# Interface mutations in a nanobody against a GntR-type protein

The target was an actinomycete protein containing a GntR-type helix-turn-helix domain. Its binding site was a largely helical surface, bordered by loops, on which charged and hydrophobic side chains lay side by side.

Target sequence: MTTSSPSTVGRIVRAPKTAELIATDLRRQIVKGDLQPGATLPPEVQLMGQYGVSRPTLREAFRILETETLIIVRRGSRGGAQVMTPDSSVAARYVGLLLQLRQTTVLDVYEARMVVEPYCARLLAKRRTTADLADMRQCIADLSAVVEAGIEAVPDARLWTDLTYQFHVLIFERCGNQTLAVQCEVLAEIVATHLHQTIVQGFSADNAPAARFRRTIRSYEKMVGFVEAKDAEAAEAHWRSHMEGAGKTIFADQPRDRPVVDLFN

Starting nanobody (VHH) sequence: EVQLLESGGGLVQPGGSLRLSCAASGRPFRPYSMAWFRQAPGKERELVSEINFLGKTNYADSVKGRFTISRDNSKNTLYLQMNSLKPEDTAVYYCNAKSGWGAYAEDYWGQGTLVTVSS

Predicted starting complex, target first:
Amino acid sequence: MTTSSPSTVGRIVRAPKTAELIATDLRRQIVKGDLQPGATLPPEVQLMGQYGVSRPTLREAFRILETETLIIVRRGSRGGAQVMTPDSSVAARYVGLLLQLRQTTVLDVYEARMVVEPYCARLLAKRRTTADLADMRQCIADLSAVVEAGIEAVPDARLWTDLTYQFHVLIFERCGNQTLAVQCEVLAEIVATHLHQTIVQGFSADNAPAARFRRTIRSYEKMVGFVEAKDAEAAEAHWRSHMEGAGKTIFADQPRDRPVVDLFN
Amino acid sequence: EVQLLESGGGLVQPGGSLRLSCAASGRPFRPYSMAWFRQAPGKERELVSEINFLGKTNYADSVKGRFTISRDNSKNTLYLQMNSLKPEDTAVYYCNAKSGWGAYAEDYWGQGTLVTVSS
Repeated sequence: MTTSSPSTVGRIVRAPKTAELIATDLRRQIVKGDLQPGATLPPEVQLMGQYGVSRPTLREAFRILETETLIIVRRGSRGGAQVMTPDSSVAARYVGLLLQLRQTTVLDVYEARMVVEPYCARLLAKRRTTADLADMRQCIADLSAVVEAGIEAVPDARLWTDLTYQFHVLIFERCGNQTLAVQCEVLAEIVATHLHQTIVQGFSADNAPAARFRRTIRSYEKMVGFVEAKDAEAAEAHWRSHMEGAGKTIFADQPRDRPVVDLFN
Repeated sequence: EVQLLESGGGLVQPGGSLRLSCAASGRPFRPYSMAWFRQAPGKERELVSEINFLGKTNYADSVKGRFTISRDNSKNTLYLQMNSLKPEDTAVYYCNAKSGWGAYAEDYWGQGTLVTVSS
């Protein structure tokens, strides 16, 4: 490239489309919280006036935001565009597809969880609140109630599975690191269908002993004890040991090379 | 299995208030993500508000600032406080509970309660 008088020095630089600029502005407002989840954007006519653009240009900006799952455009004359916040299930679908294309196994994903979740347990022990402890204890009480009622019925197996997942959620959501929380959410969601199937199928077998489920409850009680004491090292070590033991049970009767389950169905 | 029963609907004048209740039975609803949906005549069912097991709430824009979702886990009851009601809020309101994950998620629905906002 030269700046000589007979030739152009620079390269062609394409300015962002006006629709991209509008999408960027609206995205910024959503991220800042000026437009909160559940809010409807102003009517299209108003936004056209505010941005000085045509309706096709504004709708192009909406398509950009809708592709990013930041809004949903409702049908009907008064539906408008509603602000959304993508949750972990949306991210897990795209990450899960990538892992499927890489021939990733459920065991591979579970191993990754064993790297990150125990560290979340360490952070939770350092940062826990009284509310965190109360929520963890309530989850254990709900699990105990399921065991006391007998967990042979399919609805009770689903409830048990939900509650055990919720205990993991409490650990990584309340650890005080949002980056780790999002990563744990995504990884757990990717394998949730497989783990749910495995646990439910185990209840259909003729040997789902209450003693195994009570051992899980005791393990959670021990975890709460370390978190209450703010014993970060013990909390981390216990949660790693818990997940290692749970993994042995989960994968004992399953092919170790089982691929990641399709999350789109 | 959880059973859901809505109540508290009725006829109210514009600007008025109603409180909807959804009683859960069969088992505690604490672990469920709970929601209110509504369906006006000739329209699709739409989300009004939701509250997860940690108490985090979301609202449709059309009701934000006017409606409040809450849950009382000790009474197994979900509530929707509806203030400043408008004619466009007229609909059958449904209680929803969601259990499970991904392809194994299951929705449980009540039978609905009618809210009519009219002079």

All structures and binding effects described here, however plausible, were computed and not measured. Residues are numbered sequentially along each chain, without an antibody numbering scheme.

In the starting binder, Arg27 and Arg30 of CDR1 formed salt bridges with target Asp156 and Asp142, respectively, and Phe53 of CDR2 rested on target Gln166 and Val169. CDR3 placed Trp101 and Tyr104 against the helices. Each candidate was made from, and compared with, the best design at that point, termed the parent sequence.

## CDR1 and CDR2 around target Gln166

The R30K/F53L/L54I/Y59Q candidate decreased predicted affinity. In the parent sequence, binder Arg30 and Phe53 were well engaged, whereas Leu54 and Tyr59 of CDR2 only grazed the target. The candidate could not be placed on the target reliably, so its contacts were unknown and no single mutation could be held responsible. The starting sequence was kept.

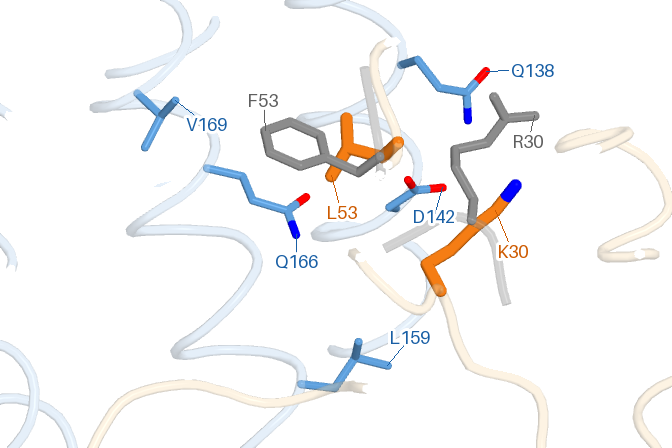
R30K and F53L, overlaid on the parent pose near target Gln138, Asp142, Gln166 and Val169, with old side chains in gray, new ones in orange and target residues in blue. Dashes in these pictures mark polar contacts in a single prediction; only those that persist from model to model count as bonds in the text.

With F53N alone, predicted affinity decreased sharply, and the mutation was discarded. It replaced the CDR2 ring that covered target Gln166 and Val169 with a small polar amide. Loss of hydrophobic packing was a likely cause, although the modelled complex was too uncertain to show where the asparagine lay.

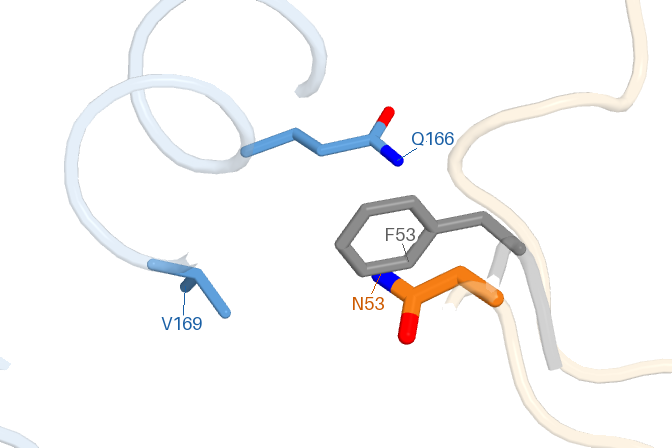
F53N, shown with target Gln166 and Val169.

Y32R, in CDR1, produced a large increase in predicted affinity and entered the parent sequence. The tyrosine had made no stable contact, and the arginine merely brushed target Gln166, but the nanobody shifted on the surface. Binder Arg30 left target Gln138, gaining packing against Leu163 and a backbone hydrogen bond to Gln166. Binder Phe53 reached target Leu170, while binder Pro31 lost its packing on target Leu159 and Leu163. The benefit may therefore have come indirectly, from the reseating of the loops.

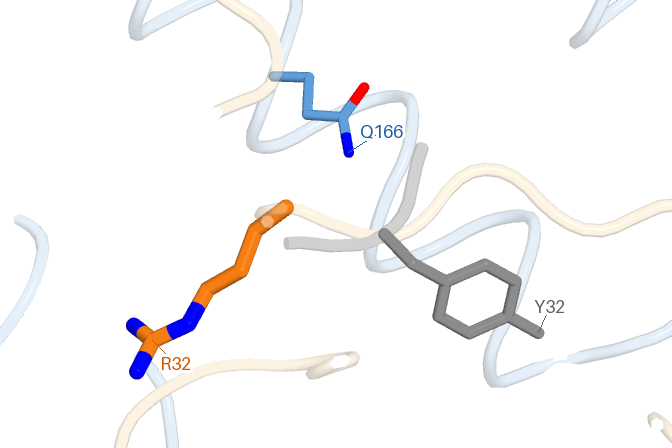
Y32R, shown with target Gln166.

## The target loops and the CDR3 contact surface

Predicted affinity increased with P28T/N58F, and both mutations were carried forward. In CDR1, Thr28 settled against target Leu159, which proline had only skimmed. In CDR2, Phe58 replaced an asparagine with no lasting contact and lay against target Pro37, Gly38, Gln82 and Met84, where proline and methionine offered nonpolar surface suited to a ring. Elsewhere, binder Leu54 gained packing on target Val169 and binder Tyr104 a hydrogen bond to target Asp162, although CDR3 lost contacts with target Glu189. The aromatic packing plausibly helped, but the two mutations were not tested separately.

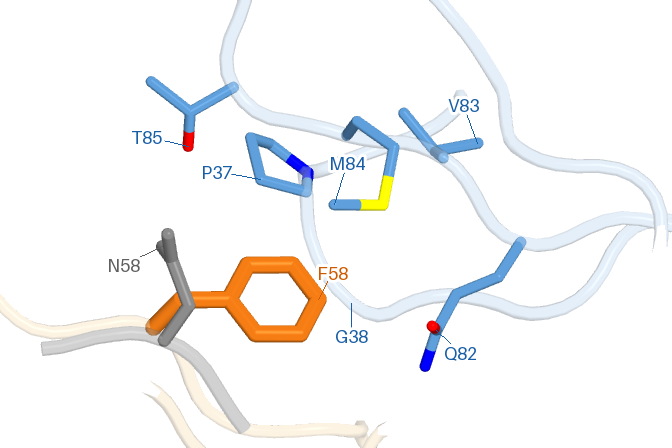
N58F, shown with target Pro37, Gly38, Gln82 and Met84.

The CDR3 mutation G102R decreased predicted affinity and was not retained. Glycine had made only glancing contact with target Glu189 and Thr193, whereas arginine packed against Glu189 and Phe264. However, binder Trp101 lost its packing on target Asp162 and Gln166, and binder Ala103 lost its backbone hydrogen bond to target Thr193. The long side chain apparently made its own contacts at its neighbours' expense.

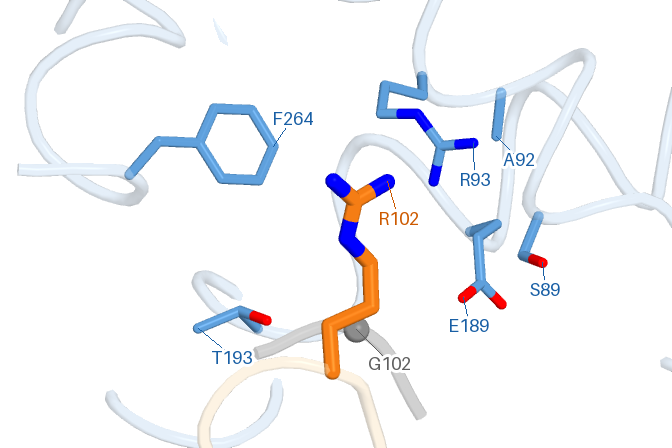
G102R, shown with target Glu189, Thr193 and Phe264.

## CDR2 near target Glu173

A large decrease in predicted affinity followed L54N/Y59T, leaving the parent sequence unchanged. Binder Leu54 had lain against target Val169, Leu170 and Glu173. Asparagine kept the backbone hydrogen bond to target Arg174 and added a hydrogen bond to Glu173, but gave up the packing. Binder position 59 stayed at the fringe of target Pro37 and Gly38, so the contacts pointed toward position 54 without isolating it.

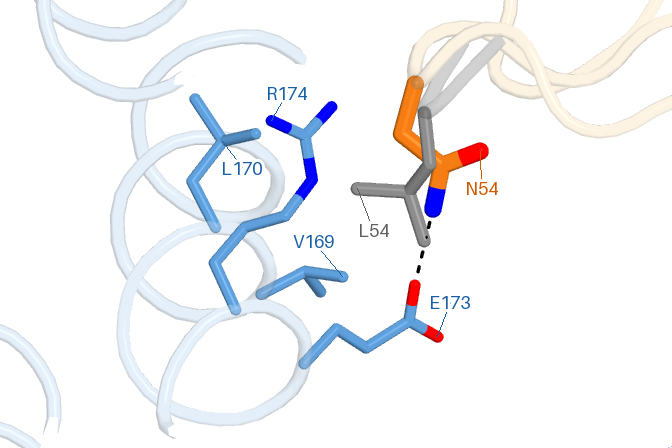
L54N, shown with target Val169, Leu170, Glu173 and Arg174.

K56R left predicted affinity essentially unchanged. The arginine formed a salt bridge with target Glu173, where the CDR2 lysine had lacked a regular partner. Surface ion pairs often do little more than repay the cost of displacing water, which may have applied here. The candidate did not replace the parent sequence.

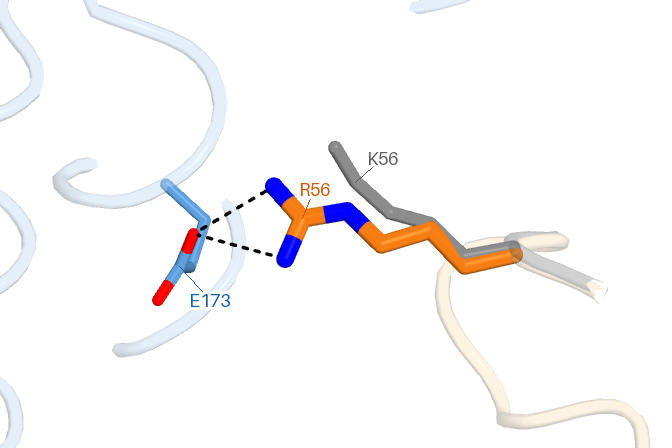
K56R, shown with target Glu173.

## Contacts across the three CDRs

For T28P/R32K/F58N/A103S, predicted affinity decreased, and the set was dropped. Restoring Pro28 and Asn58 to the binder loosened the contact with target Leu159 and removed the ring from the patch around target Pro37 and Met84. Binder Lys32, like arginine, scarcely reached target Gln166, and binder Ser103 added a hydrogen bond to target Thr193. Binder Arg27 also came close to the like-charged target Arg158. Lost packing and repulsion may together have outweighed the added hydrogen bonding.

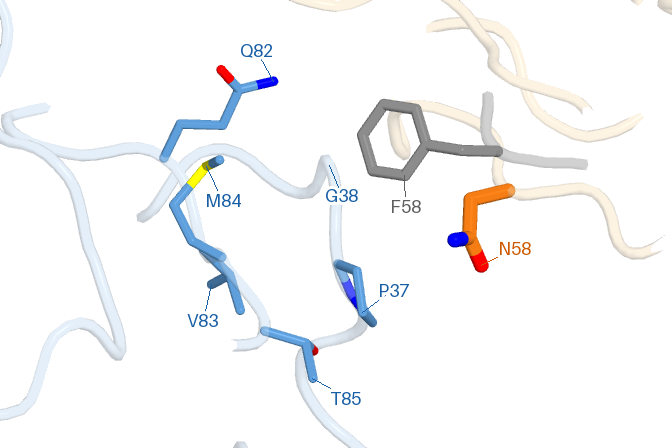
F58N, shown with target Pro37, Gly38, Gln82 and Met84.

L54Y/Y59L decreased predicted affinity and was set aside. Binder Tyr54 packed against target Val169, Glu173 and Arg174 and hydrogen-bonded to Glu173, but no longer covered Leu170. Binder Leu59 lost the faint contact with target Pro37 and Gly38. Leucine may have fitted position 54 better, but the contacts did not fully explain the result, since others were gained, including a salt bridge from binder Arg32 to target Glu189.

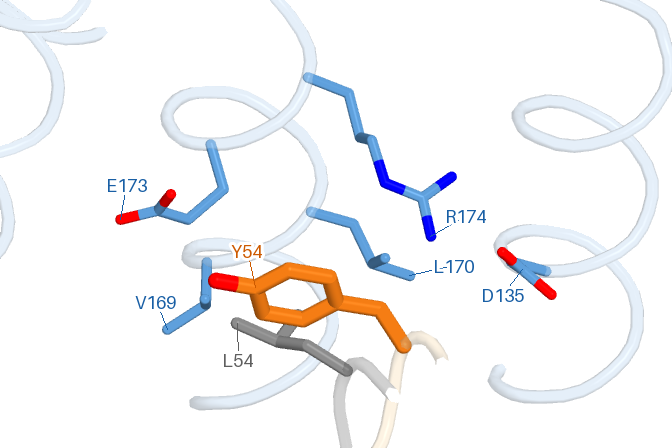
L54Y, shown with target Val169, Leu170, Glu173 and Arg174.

Predicted affinity decreased with F53Y, so phenylalanine was kept. Tyrosine rested on the same target residues, Gln166 and Val169, but the adjacent binder Leu54 lost its packing on Val169. The extra hydroxyl may have been awkward to accommodate, disturbing the joint fit of the two CDR2 side chains.

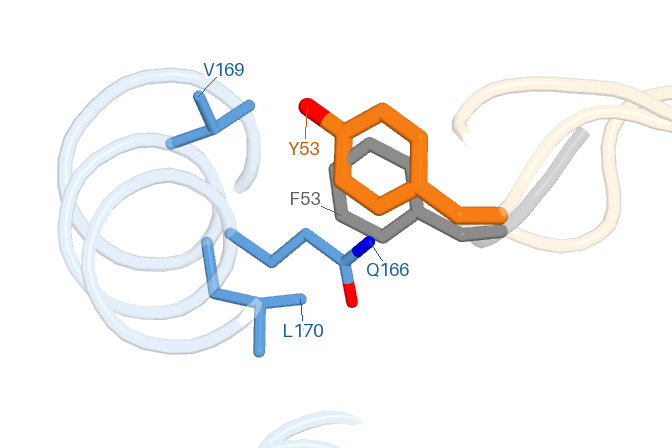
F53Y, shown with target Gln166, Val169 and Leu170.

In CDR1, R30L decreased predicted affinity and was not adopted. Arginine had stretched along target Leu159 and Leu163 while pairing with Asp142. Leucine packed against target Leu163 and Gln166 and preserved the backbone hydrogen bond to Gln166, but lost the salt bridge and the Leu159 contact. The site appeared to suit both the long aliphatic stem of arginine and its charged tip.

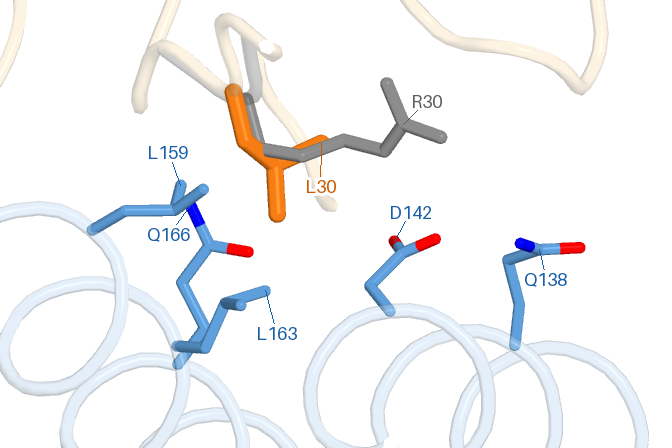
R30L, shown with target Asp142, Leu159, Leu163 and Gln166.

The M34S/K56R/Y59Q/A103G candidate increased predicted affinity and became the parent sequence. Binder position 34 had no persistent target contact before or after, and position 59 remained peripheral. Binder Arg56 paired with target Glu173, while Gly103 gave up packing on target Thr193 but kept the backbone hydrogen bond. A salt bridge appeared between binder Arg32 and target Asp87, as did a hydrogen bond between binder Ser99 and target Arg158. Because K56R alone had been neutral, the gain probably required at least one of the other mutations, perhaps through small adjustments of the loops.

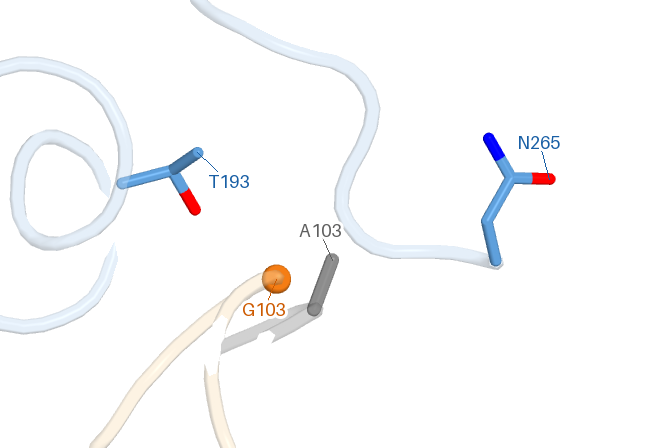
A103G, shown with target Thr193 and Asn265.

## CDR2 and CDR3 against the helices and adjoining loops

F53N/L54R caused a steep decrease in predicted affinity and was rejected. Binder Asn53 hardly reached target Val169. Arg54 formed salt bridges with target Glu173 and Glu185 but lost the packing on Val169 and Leu170 and the backbone hydrogen bond to Arg174. Binder Trp101 also exchanged target Asp162 and Gln166 for Val169. The new ion pairs seemed unable to replace hydrophobic packing, although F53N had been very damaging by itself and the share of L54R was unclear.

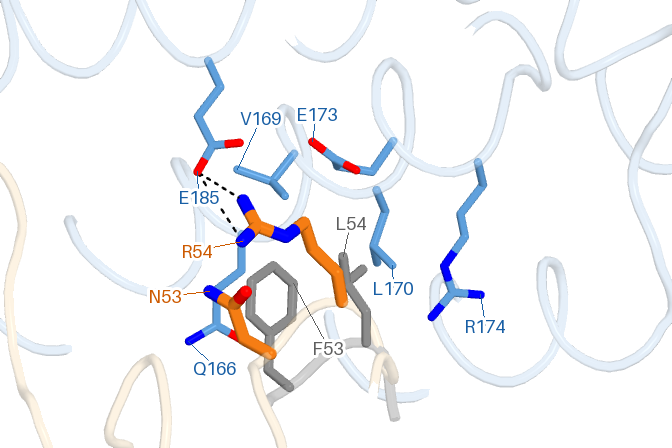
F53N/L54R, shown with target Gln166, Val169, Leu170, Glu173, Arg174 and Glu185.

With F58N/G103F, predicted affinity decreased, and the parent sequence stood. Binder Phe103 kept the backbone hydrogen bond to target Thr193 and added packing against Thr193, Asp262, Leu263 and Asn265. Binder Asn58 held on to target Pro37 but not Gly38 or Met84. The binder's framework residue Asp61 lost its hold on target Gly38, and its Arg32 parted from target Asp87. Weaker anchoring around Gly38 was a plausible cause, but a cost from G103F could not be excluded.

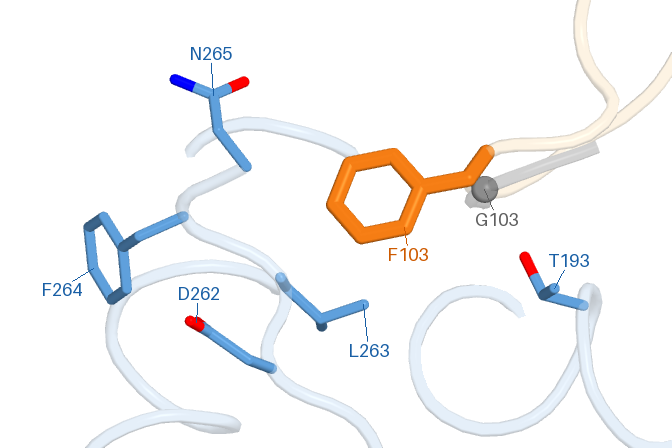
G103F, shown with target Thr193, Asp262, Leu263 and Asn265.

L54A greatly decreased predicted affinity, and leucine was retained. Alanine preserved the backbone hydrogen bond to target Arg174 but was too short to pack against Val169, Leu170 and Glu173. As a single mutation, it gave the clearest indication that the leucine side chain itself supported the modelled interface.

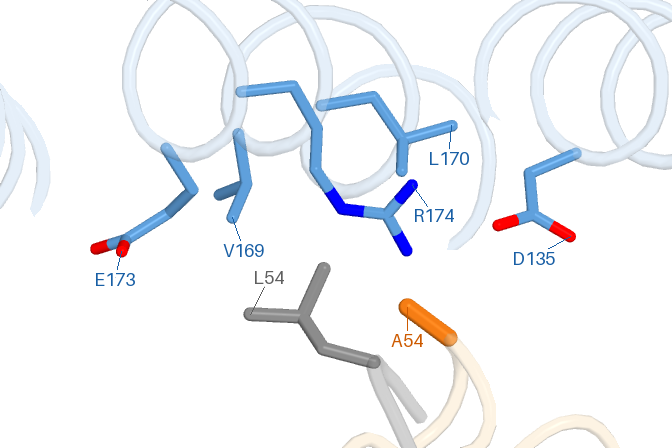
L54A, shown with target Val169, Leu170, Glu173 and Arg174.

## The interface as a whole

The best design combined P28T/Y32R/M34S/K56R/N58F/Y59Q/A103G, and its predicted affinity was greatly increased over the start. Its interface was modelled with confidence.

Final sequence: EVQLLESGGGLVQPGGSLRLSCAASGRTFRPRSSAWFRQAPGKERELVSEINFLGRTFQADSVKGRFTISRDNSKNTLYLQMNSLKPEDTAVYYCNAKSGWGGYAEDYWGQGTLVTVSS

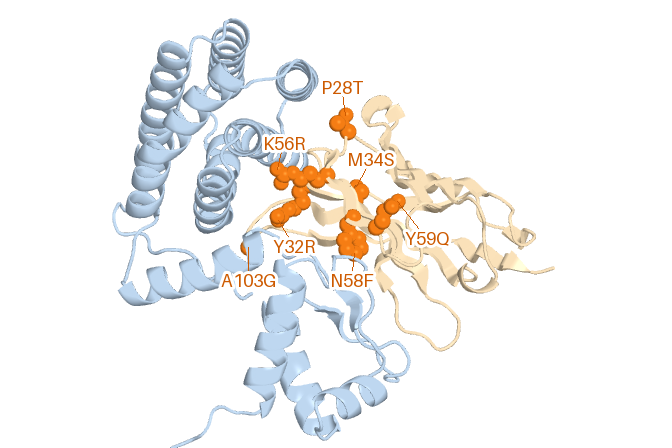
The final complex, with the target in pale blue, the binder in pale orange and side chains that differ from the start as orange spheres.

The predictions favored a hydrophobic CDR2 pair, Phe53 and Leu54, over target Gln166, Val169 and Leu170, together with an aromatic residue at binder position 58 against target Pro37, Gly38 and Met84. In CDR1 they favored arginine at position 30, reaching target Asp142, and at position 32, where it ultimately paired with target Asp87 and Glu189. In CDR3, the preferred arrangement kept glycine at position 102, the rings of Trp101 and Tyr104 on the helices, and a backbone hydrogen bond from position 103 to target Thr193.

The predictions disfavored shrinking binder positions 53 and 54 or making them more polar, even by one hydroxyl at position 53. They also argued against removing the charge at position 30 or placing a bulky arginine at position 102. In general, they favored preserving well-fitted nonpolar packing over trading it for additional hydrogen bonds or salt bridges.